Q: A phenylalanine sits in a loop between the helices of this binding site, offering a binder an aromatic ring to grip. The protein is a WXG100 family type VII secretion target from Micromonospora, and its partner is an 81-residue minibinder.

The target sequence is: MRPLDVDPEQLRLAAGGVQRAGERLEQQWQRLRATADGMGDIFGGDDVGGLIGASYQAAQQIAEQSITSVVAAFAGFGDGLAKMGTAYDEVESRNAALFDRFN

The starting binder is: MTTKEKIKVFLALLGGIVDTLAFLLSALNGSPQASEKLKRKVKKAFDTFYEVLRRFDALYKSDYTDEEIKKEIEKIMREVL

A model of the two together, with the target as the first chain:
């Protein structure tokens, strides 16, 4: 893909789309967390329930780390795309001003 | 709640986490700029939790006593989590 095929507005739209996808993912994760938290100490009381609860907490912490890493990656992705769109606009503006001086 | 009922709730909650990780893997595979390291991290978590699901599902379906279930959960935590 050559620079002439690049559309800075499409880059910014893609950036927004990726950033919104990361936000939706985080919202869905928080809803799952809230559902589990709303159940309170459903596992508690006895030895087996305590182990089931500990297993869930371990899984939840690992999942939190993975999901947080993806959300951060998508945010960086969107920011990079937005910055490329802005840089392309600046080059196009300088080129257009130059061409106008000749025409 | 009985032990079996607690295991069923665990399966539902962990199933939600596995579904979330499956969506993340699909999103990462559709993102050419996503690092292979991040894809591997999420894949490893997905595979781990899928194995935990399988083993807890087997406990739910078993005729094991609570003591046997306790020992099996301890084993799962050591070997997988």
């Amino acid at each position: 893909m050559r620079p002439l095929d690049v559309d800075p507005e499409q880059l910014r739209l893609a950036a927004g789309g990726v950033q919104r996808a990361g936000e939706r993912l985080e919202q869905q994760w928080q809803r799952l967390r809230a559902t589990a938290d709303g159940m309170g100490d459903i596992f508690g009381g006895d030895d087996v329930g305590g182990l089931i609860g500990a297993s869930y907490q371990a899984a939840q912490q690992i999942a939190e780390q993975s999901i947080t890493s993806v959300v951060a990656a998508f945010a960086g992705f969107g920011d990079g795309l937005a910055k490329m769109g802005t840089a392309y606009d600046e080059v196009e503006s300088r080129n257009a001003a130059l061409f106008d001086r000749f025409n | 709640m009985t032990t079996k009922e607690k295991i069923k709730v665990f399966l539902a909650l962990l199933g939600g986490i596995v579904d979330t990780l499956a969506f993340l893997l699909s999103a990462l595979n559709g993102s050419p700029q996503a690092s292979e390291k991040l894809k591997r991290k999420v894949k490893k978590a997905f595979d781990t939790f899928y194995e935990v699901l399988r083993r807890f599902d087997a406990l739910y379906k078993s005729d094991y006593t609570d003591e046997e279930i306790k020992k099996e959960i301890e084993k799962i935590m050591r070997e997988v989590l």

How do they meet?

A: Every structure and binding effect described here is computed, not measured. The binder's first helix lies against that phenylalanine, target F43, and a largely nonpolar surface including W29, Y56 and I67. Its second helix follows the target from A59 to V70, and its third from D47 to S55. Each variant changes the best binder so far, the incumbent, and is compared with it.

Q: Binder K41, in the second helix, hydrogen-bonds to target S69. Should K41R bind worse than the incumbent?

A: No, it is predicted to bind about the same. Arginine, another long, positively charged donor, keeps the bond, and binder L28 gains contact with target F74. The starting design stays.

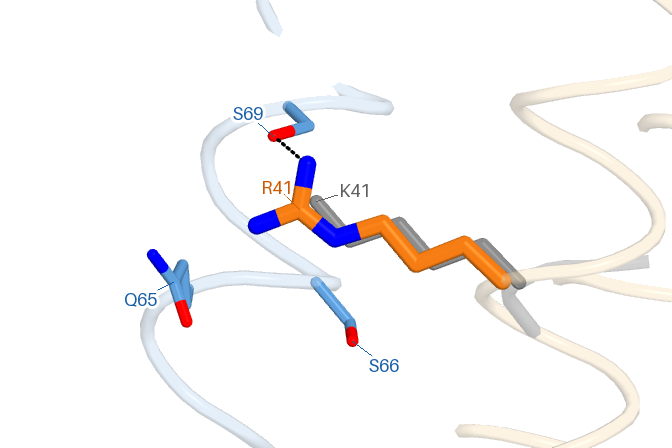
Binder change K41R, with the old side chain in gray, the new in orange, and target Q65, S66 and S69 in blue. Here and below, any dashes link polar atoms that lie close in one sampled model; the text goes by what most predictions agree on, which may be fewer bonds.

Q: K41G removes the side chain that reaches target S69. Is the effect on affinity positive, negative or null?

A: Null, as modelled. Glycine loses the bond and only grazes target S66, which suggests that the link to S69 is worth little.

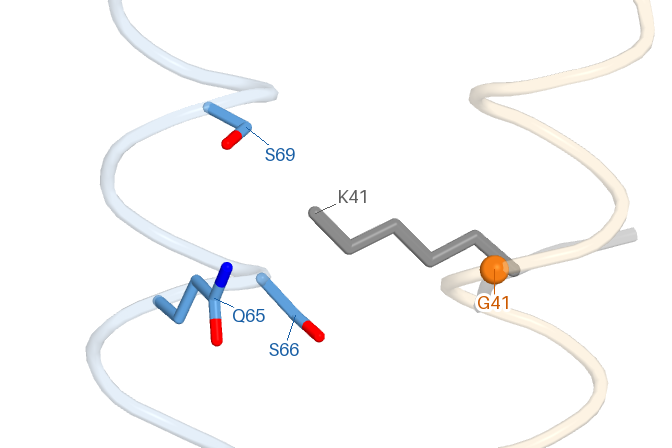
K41G beside target Q65, S66 and S69.

Q: Further along that helix, binder F49 rests against target A59, I62 and A63. Will the target be bound less tightly after F49N?

A: No, more tightly in the prediction, so this variant becomes the incumbent. Asparagine touches target A59 and hydrogen-bonds to its backbone. Binder I17 gains target L32 and Q60, while binder L21 gains target A63. Removing the bulky ring may let the first helix settle closer.

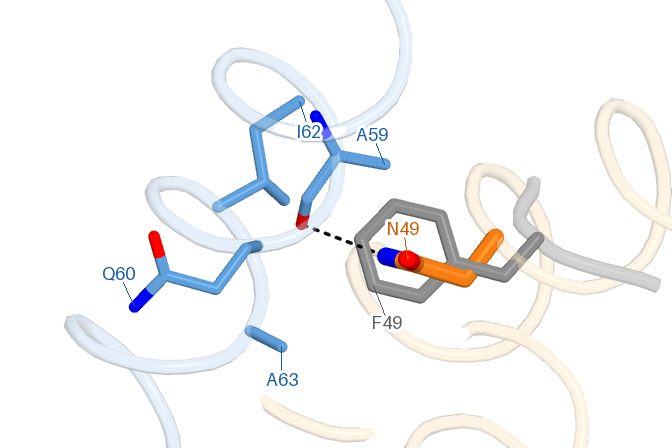
F49N beside target A59, Q60, I62 and A63.

Q: Binder L28, late in the first helix, brushes target V70 and F74. Should L28V bind worse than the new incumbent?

A: No, similar binding is expected. Valine sits against target V70, but binder I17, L21 and A45 lose touch with target L32, I67 and I62, respectively. The local gain may offset those losses. Leucine stays.

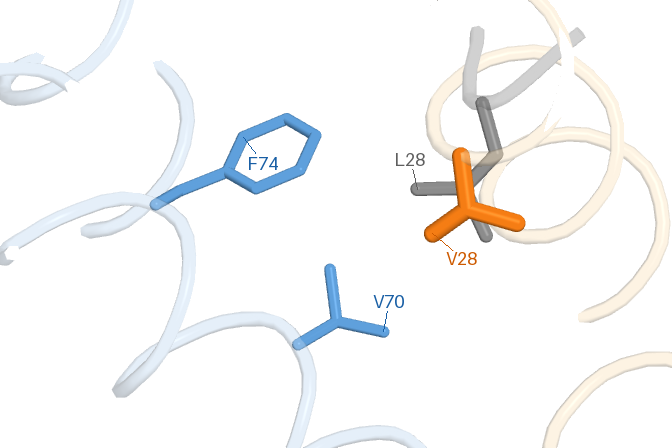
L28V beside target V70 and F74.

Q: Binder N49 now bonds to the backbone of target A59. Is the effect of N49L positive, negative or null?

A: The predicted effect is null, and asparagine stays. Leucine contacts target A59 and I62, while binder I17 loses target Q60 and binder L21 loses target A63 and I67. Since leucine keeps pace without a side-chain hydrogen bond, the earlier gain probably owes more to removing phenylalanine than to adding polarity.

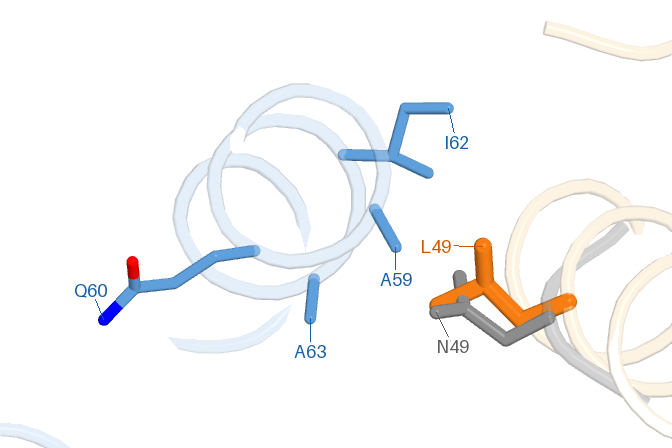
N49L beside target A59, Q60, I62 and A63.

Q: Binder D63 lies in a loop, with no lasting target contact. Will D63G loosen binding?

A: No, computed binding is equally tight. Glycine makes no consistent contact either, so the lost charge and added flexibility seem immaterial here.

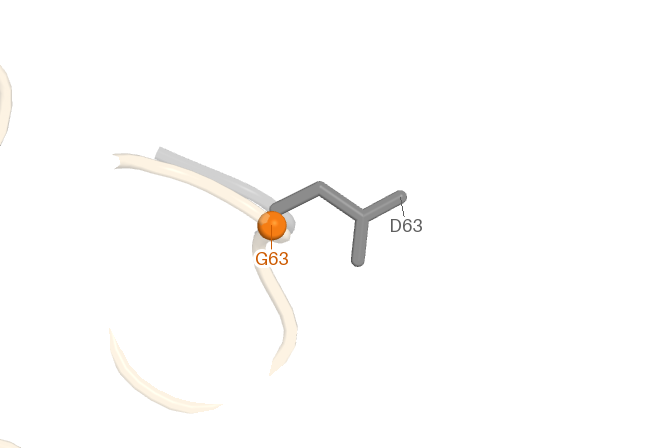
D63G, with no target residue near enough to draw.

Q: In the third helix, binder I73 leans on target L51 and I52. Should I73L bind worse?

A: No, about the same is predicted. Leucine keeps only target L51, and binder K70 loses target V48, but binder F56 picks up target I52. A neighbour apparently covers the vacated hydrophobic surface.

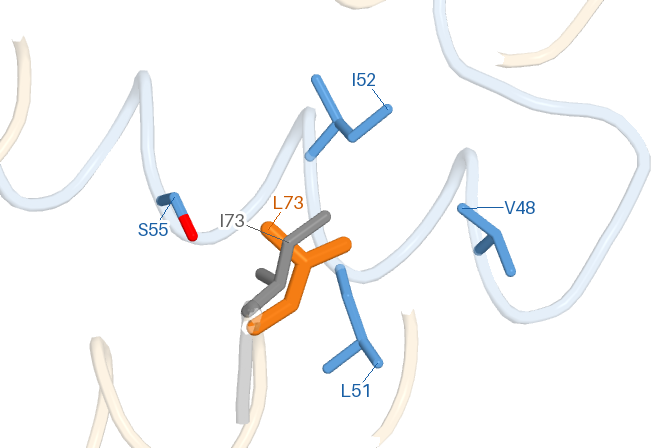
I73L beside target V48, L51, I52 and S55.

Q: Binder K44, in the second helix, has no regular partner on the target. Which way does K44R move affinity?

A: Neither way, as computed. Arginine preserves the charge and also finds no partner, which probably explains the tie. Binder K41 trades a backbone hydrogen bond with target S66 for simple contact.

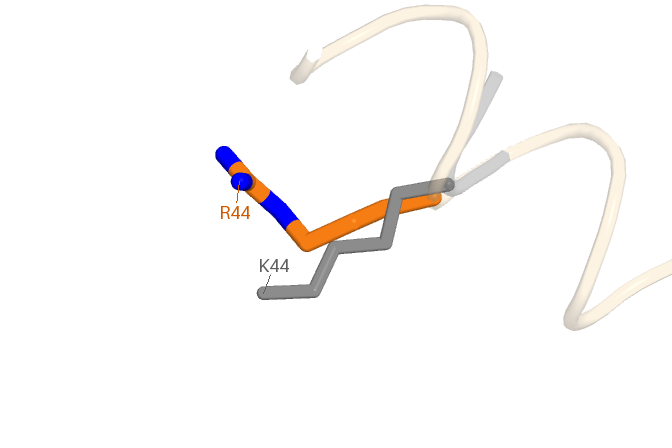
K44R, with no target residue near enough to draw.

Q: Binder F56, in the same helix, lies against target S55. Will the target be held less tightly after F56Q?

A: No, equally tightly in the model. Glutamine hydrogen-bonds to that serine, binder I7 reaches target I52, and binder K41 makes the same trade at target S66. The small hydroxyl side chain seems to accept either a ring or a polar partner.

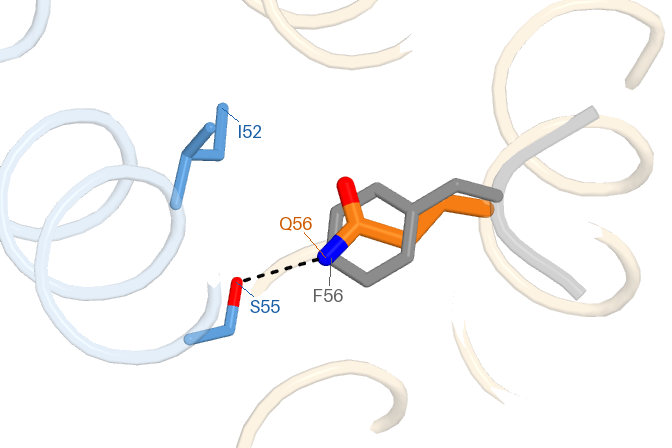
F56Q beside target I52 and S55.

Q: Binder I69, in the third helix, only skims target V48. Should I69L bind worse than the incumbent?

A: No, it is expected to match it. Leucine's contact is just as faint, probably too faint to matter. Binder D66 approaches the like-charged target D46 and binder K70 loses target V48, without evident cost.

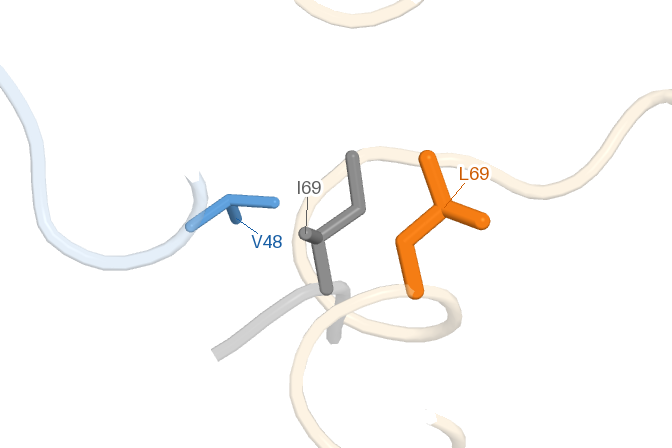
I69L beside target V48.

Q: Binder L13, in the first helix, nestles among target A36, M39 and Y56. Is L13M positive, negative or null?

A: Null for predicted affinity. Methionine keeps those partners and adds target F43, while binder K41 again swaps its bond to target S66 for contact. Either flexible, nonpolar side chain appears to fill this patch adequately.

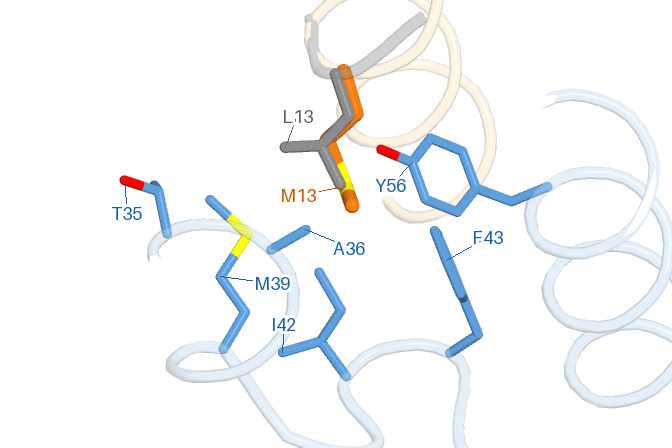
L13M among target A36, M39, F43 and Y56.

Q: Binder D66, early in the third helix, hardly reaches target V48. Will D66W weaken the hold?

A: No, the modelled hold is equally tight. Tryptophan spreads over target D46, D47 and V48 and hydrogen-bonds to D46. However, binder I17 loses target L32 and binder K70 loses target L51, so gains at the rim may be cancelled elsewhere.

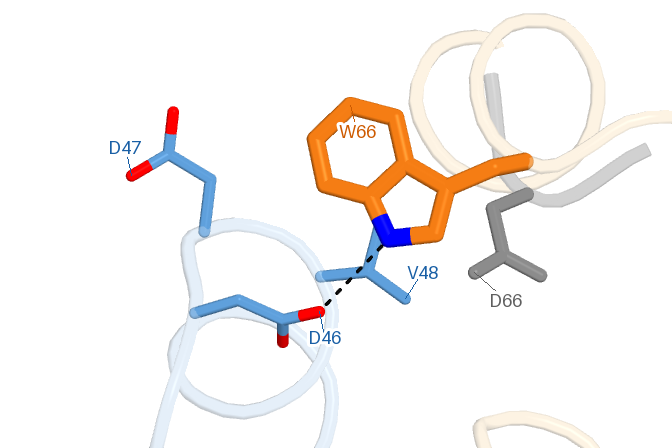
D66W beside target D46, D47 and V48.

Q: Binder F10, in the first helix, meets target F43, I52, S55 and Y56. Should F10V bind worse?

A: No, the prediction is about the same. Valine keeps all but S55. Binder K6 loses its backbone bond to target F43, and binder V9 and L13 lose target F43 and M39, respectively. Meanwhile binder I7, L14 and K41 gain target I52, Y56 and S66, in that order, which may compensate for the missing ring.

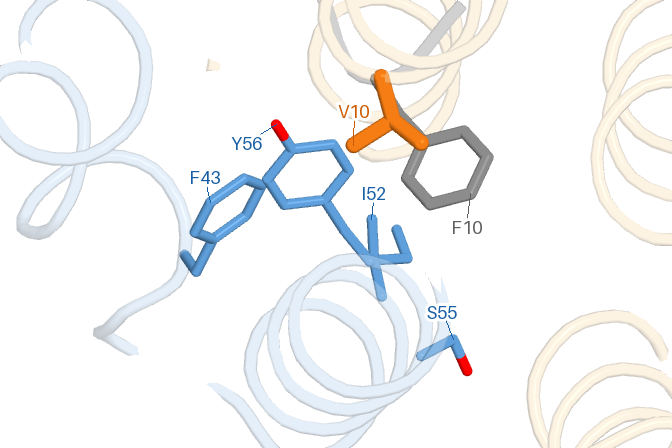
F10V among target F43, I52, S55 and Y56.

Q: Binder A34, in a loop, lightly touches target F77. Does A34L raise affinity, lower it or leave it alone?

A: It leaves computed affinity alone. Leucine meets target F74 instead, binder K41 exchanges its bond to target S66 for contact, and binder K70 loses target V48. The extra bulk seems to rearrange contacts without improving the overall fit.

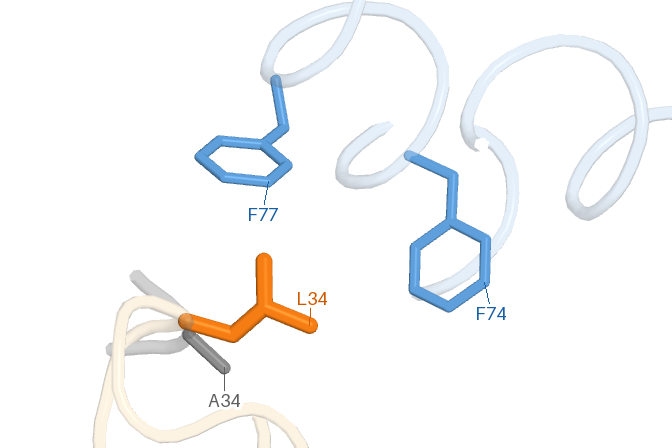
A34L beside target F74 and F77.

Q: Binder A45, in the second helix, sits against target I62. Will the target be bound less tightly after A45L?

A: Yes, less tightly, by prediction. Leucine reaches target I62, Q65 and S66, and binder L28 gains target V70. But binder L38 loses that valine, and binder K41 loses its backbone bond with target S66 and its packing against target S69. The larger side chain probably wedges the helices apart. The incumbent still carries only F49N.

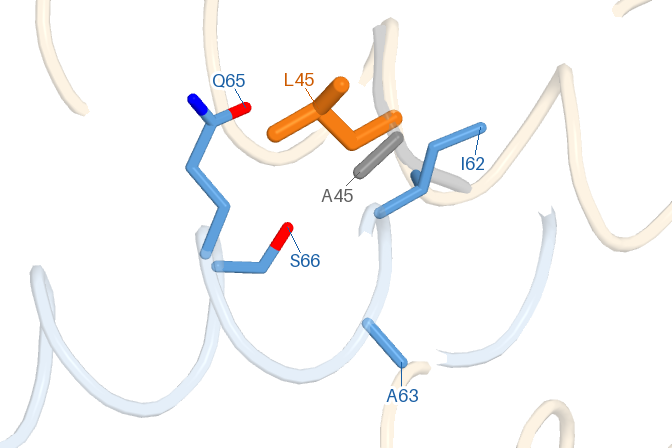
A45L beside target I62, A63, Q65 and S66.

Q: Binder M1, at the chain's tip, touches target I42. Is the effect of M1Y positive, negative or null?

A: Null in the model. Tyrosine touches the same isoleucine, apparently offering an equivalent surface. Binder K41's bond to target S66 again gives way to plain contact.

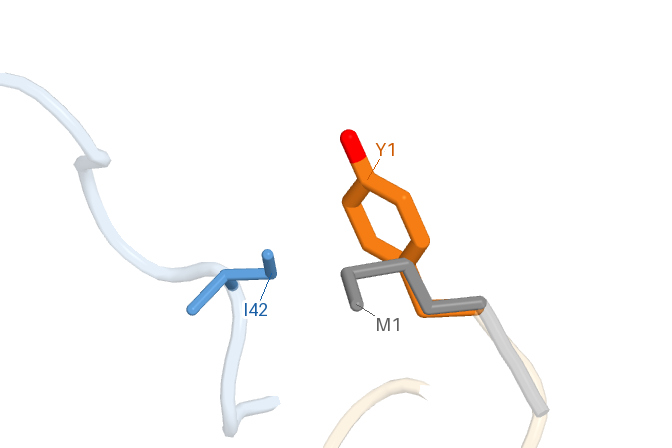
M1Y beside target I42.

Q: Binder V42, in the second helix, makes only glancing contact with target S66 and V70. Will binding be looser after V42S?

A: No, it is predicted to be tighter, and V42S joins F49N in the incumbent. Serine hydrogen-bonds to target S66. Binder T20 now bonds to target Q28 and rests against both it and target I67, while binder K41 gives up its bonds to target S66 and S69 and its packing against the latter. A small hydroxyl plausibly suits the facing serine and allows closer seating, though size and bonding cannot be separated here.

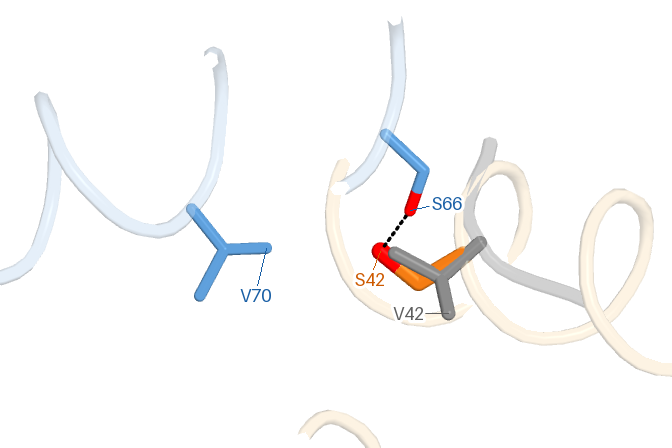
V42S beside target S66 and V70.

Q: Binder L24, in the first helix, contacts target L25, I67 and V70. Should L24V bind worse than this incumbent?

A: No, expected binding is about the same. The shorter valine loses target I67 but keeps L25 and V70, which seems to be enough hydrophobic cover. Leucine stays.

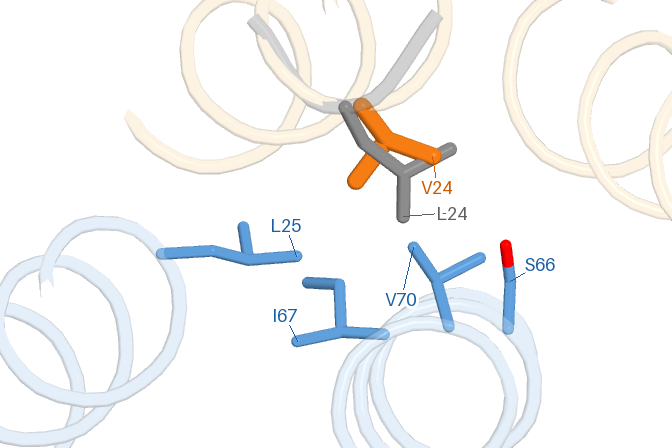
L24V beside target L25, S66, I67 and V70.

Q: The binder's C-terminal L81 lies across target S55, A58 and A59. Is L81M positive, negative or null?

A: Null, as predicted. Methionine loses the serine but keeps the alanines, presumably the more useful partners for a nonpolar side chain. The change is not kept.

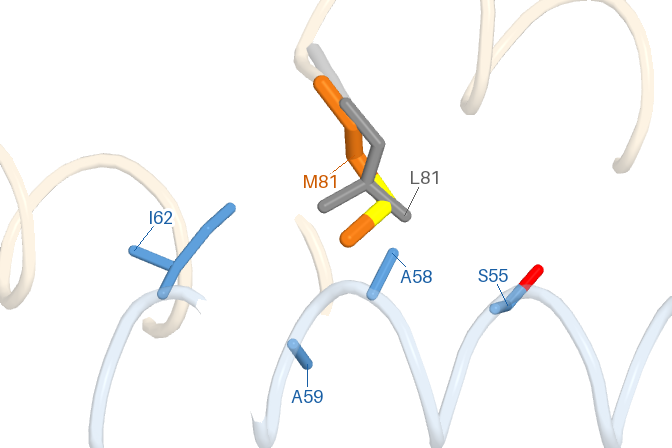
L81M beside target S55, A58, A59 and I62.

Q: Which design is best overall?

A: F49N+V42S, which is predicted to bind far better than the start and has a confidently modelled interface.

Its sequence is: MTTKEKIKVFLALLGGIVDTLAFLLSALNGSPQASEKLKRKSKKAFDTNYEVLRRFDALYKSDYTDEEIKKEIEKIMREVL

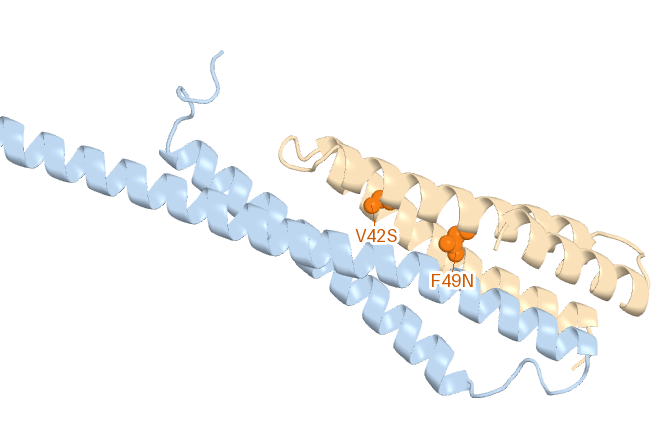
The whole final complex, with the target pale blue, the binder pale orange and the side chains changed by F49N+V42S as orange spheres.

Q: What does this target want from a binder?

A: The predictions favor a long hydrophobic face on the first helix. Binder V9, F10 and L13 gather around target F43, binder I17 meets target W29 and Y56, and binder L21, L24 and L28 cover the stretch from target A63 to F74. At the other end of the chain, binder I73, M77 and L81 follow target L51 to A59. Several of these positions accept other nonpolar residues, and valine is tolerated at binder 10, 24 or 28, each taken singly.

Polar partners border that face. Binder K6 and K70 form salt bridges with target D46 and D47, respectively, and binder T20 bonds to target Q28, though no variant changes those binder residues directly.

The clearest preferences are for modest size along the second helix: serine at binder 42 opposite target S66, alanine at binder 45 against target I62, and asparagine or leucine at binder 49 beside target A59. The predictions favor avoiding leucine's bulk at 45 and phenylalanine's ring at 49, and they offer no clear reward for larger side chains at the rim.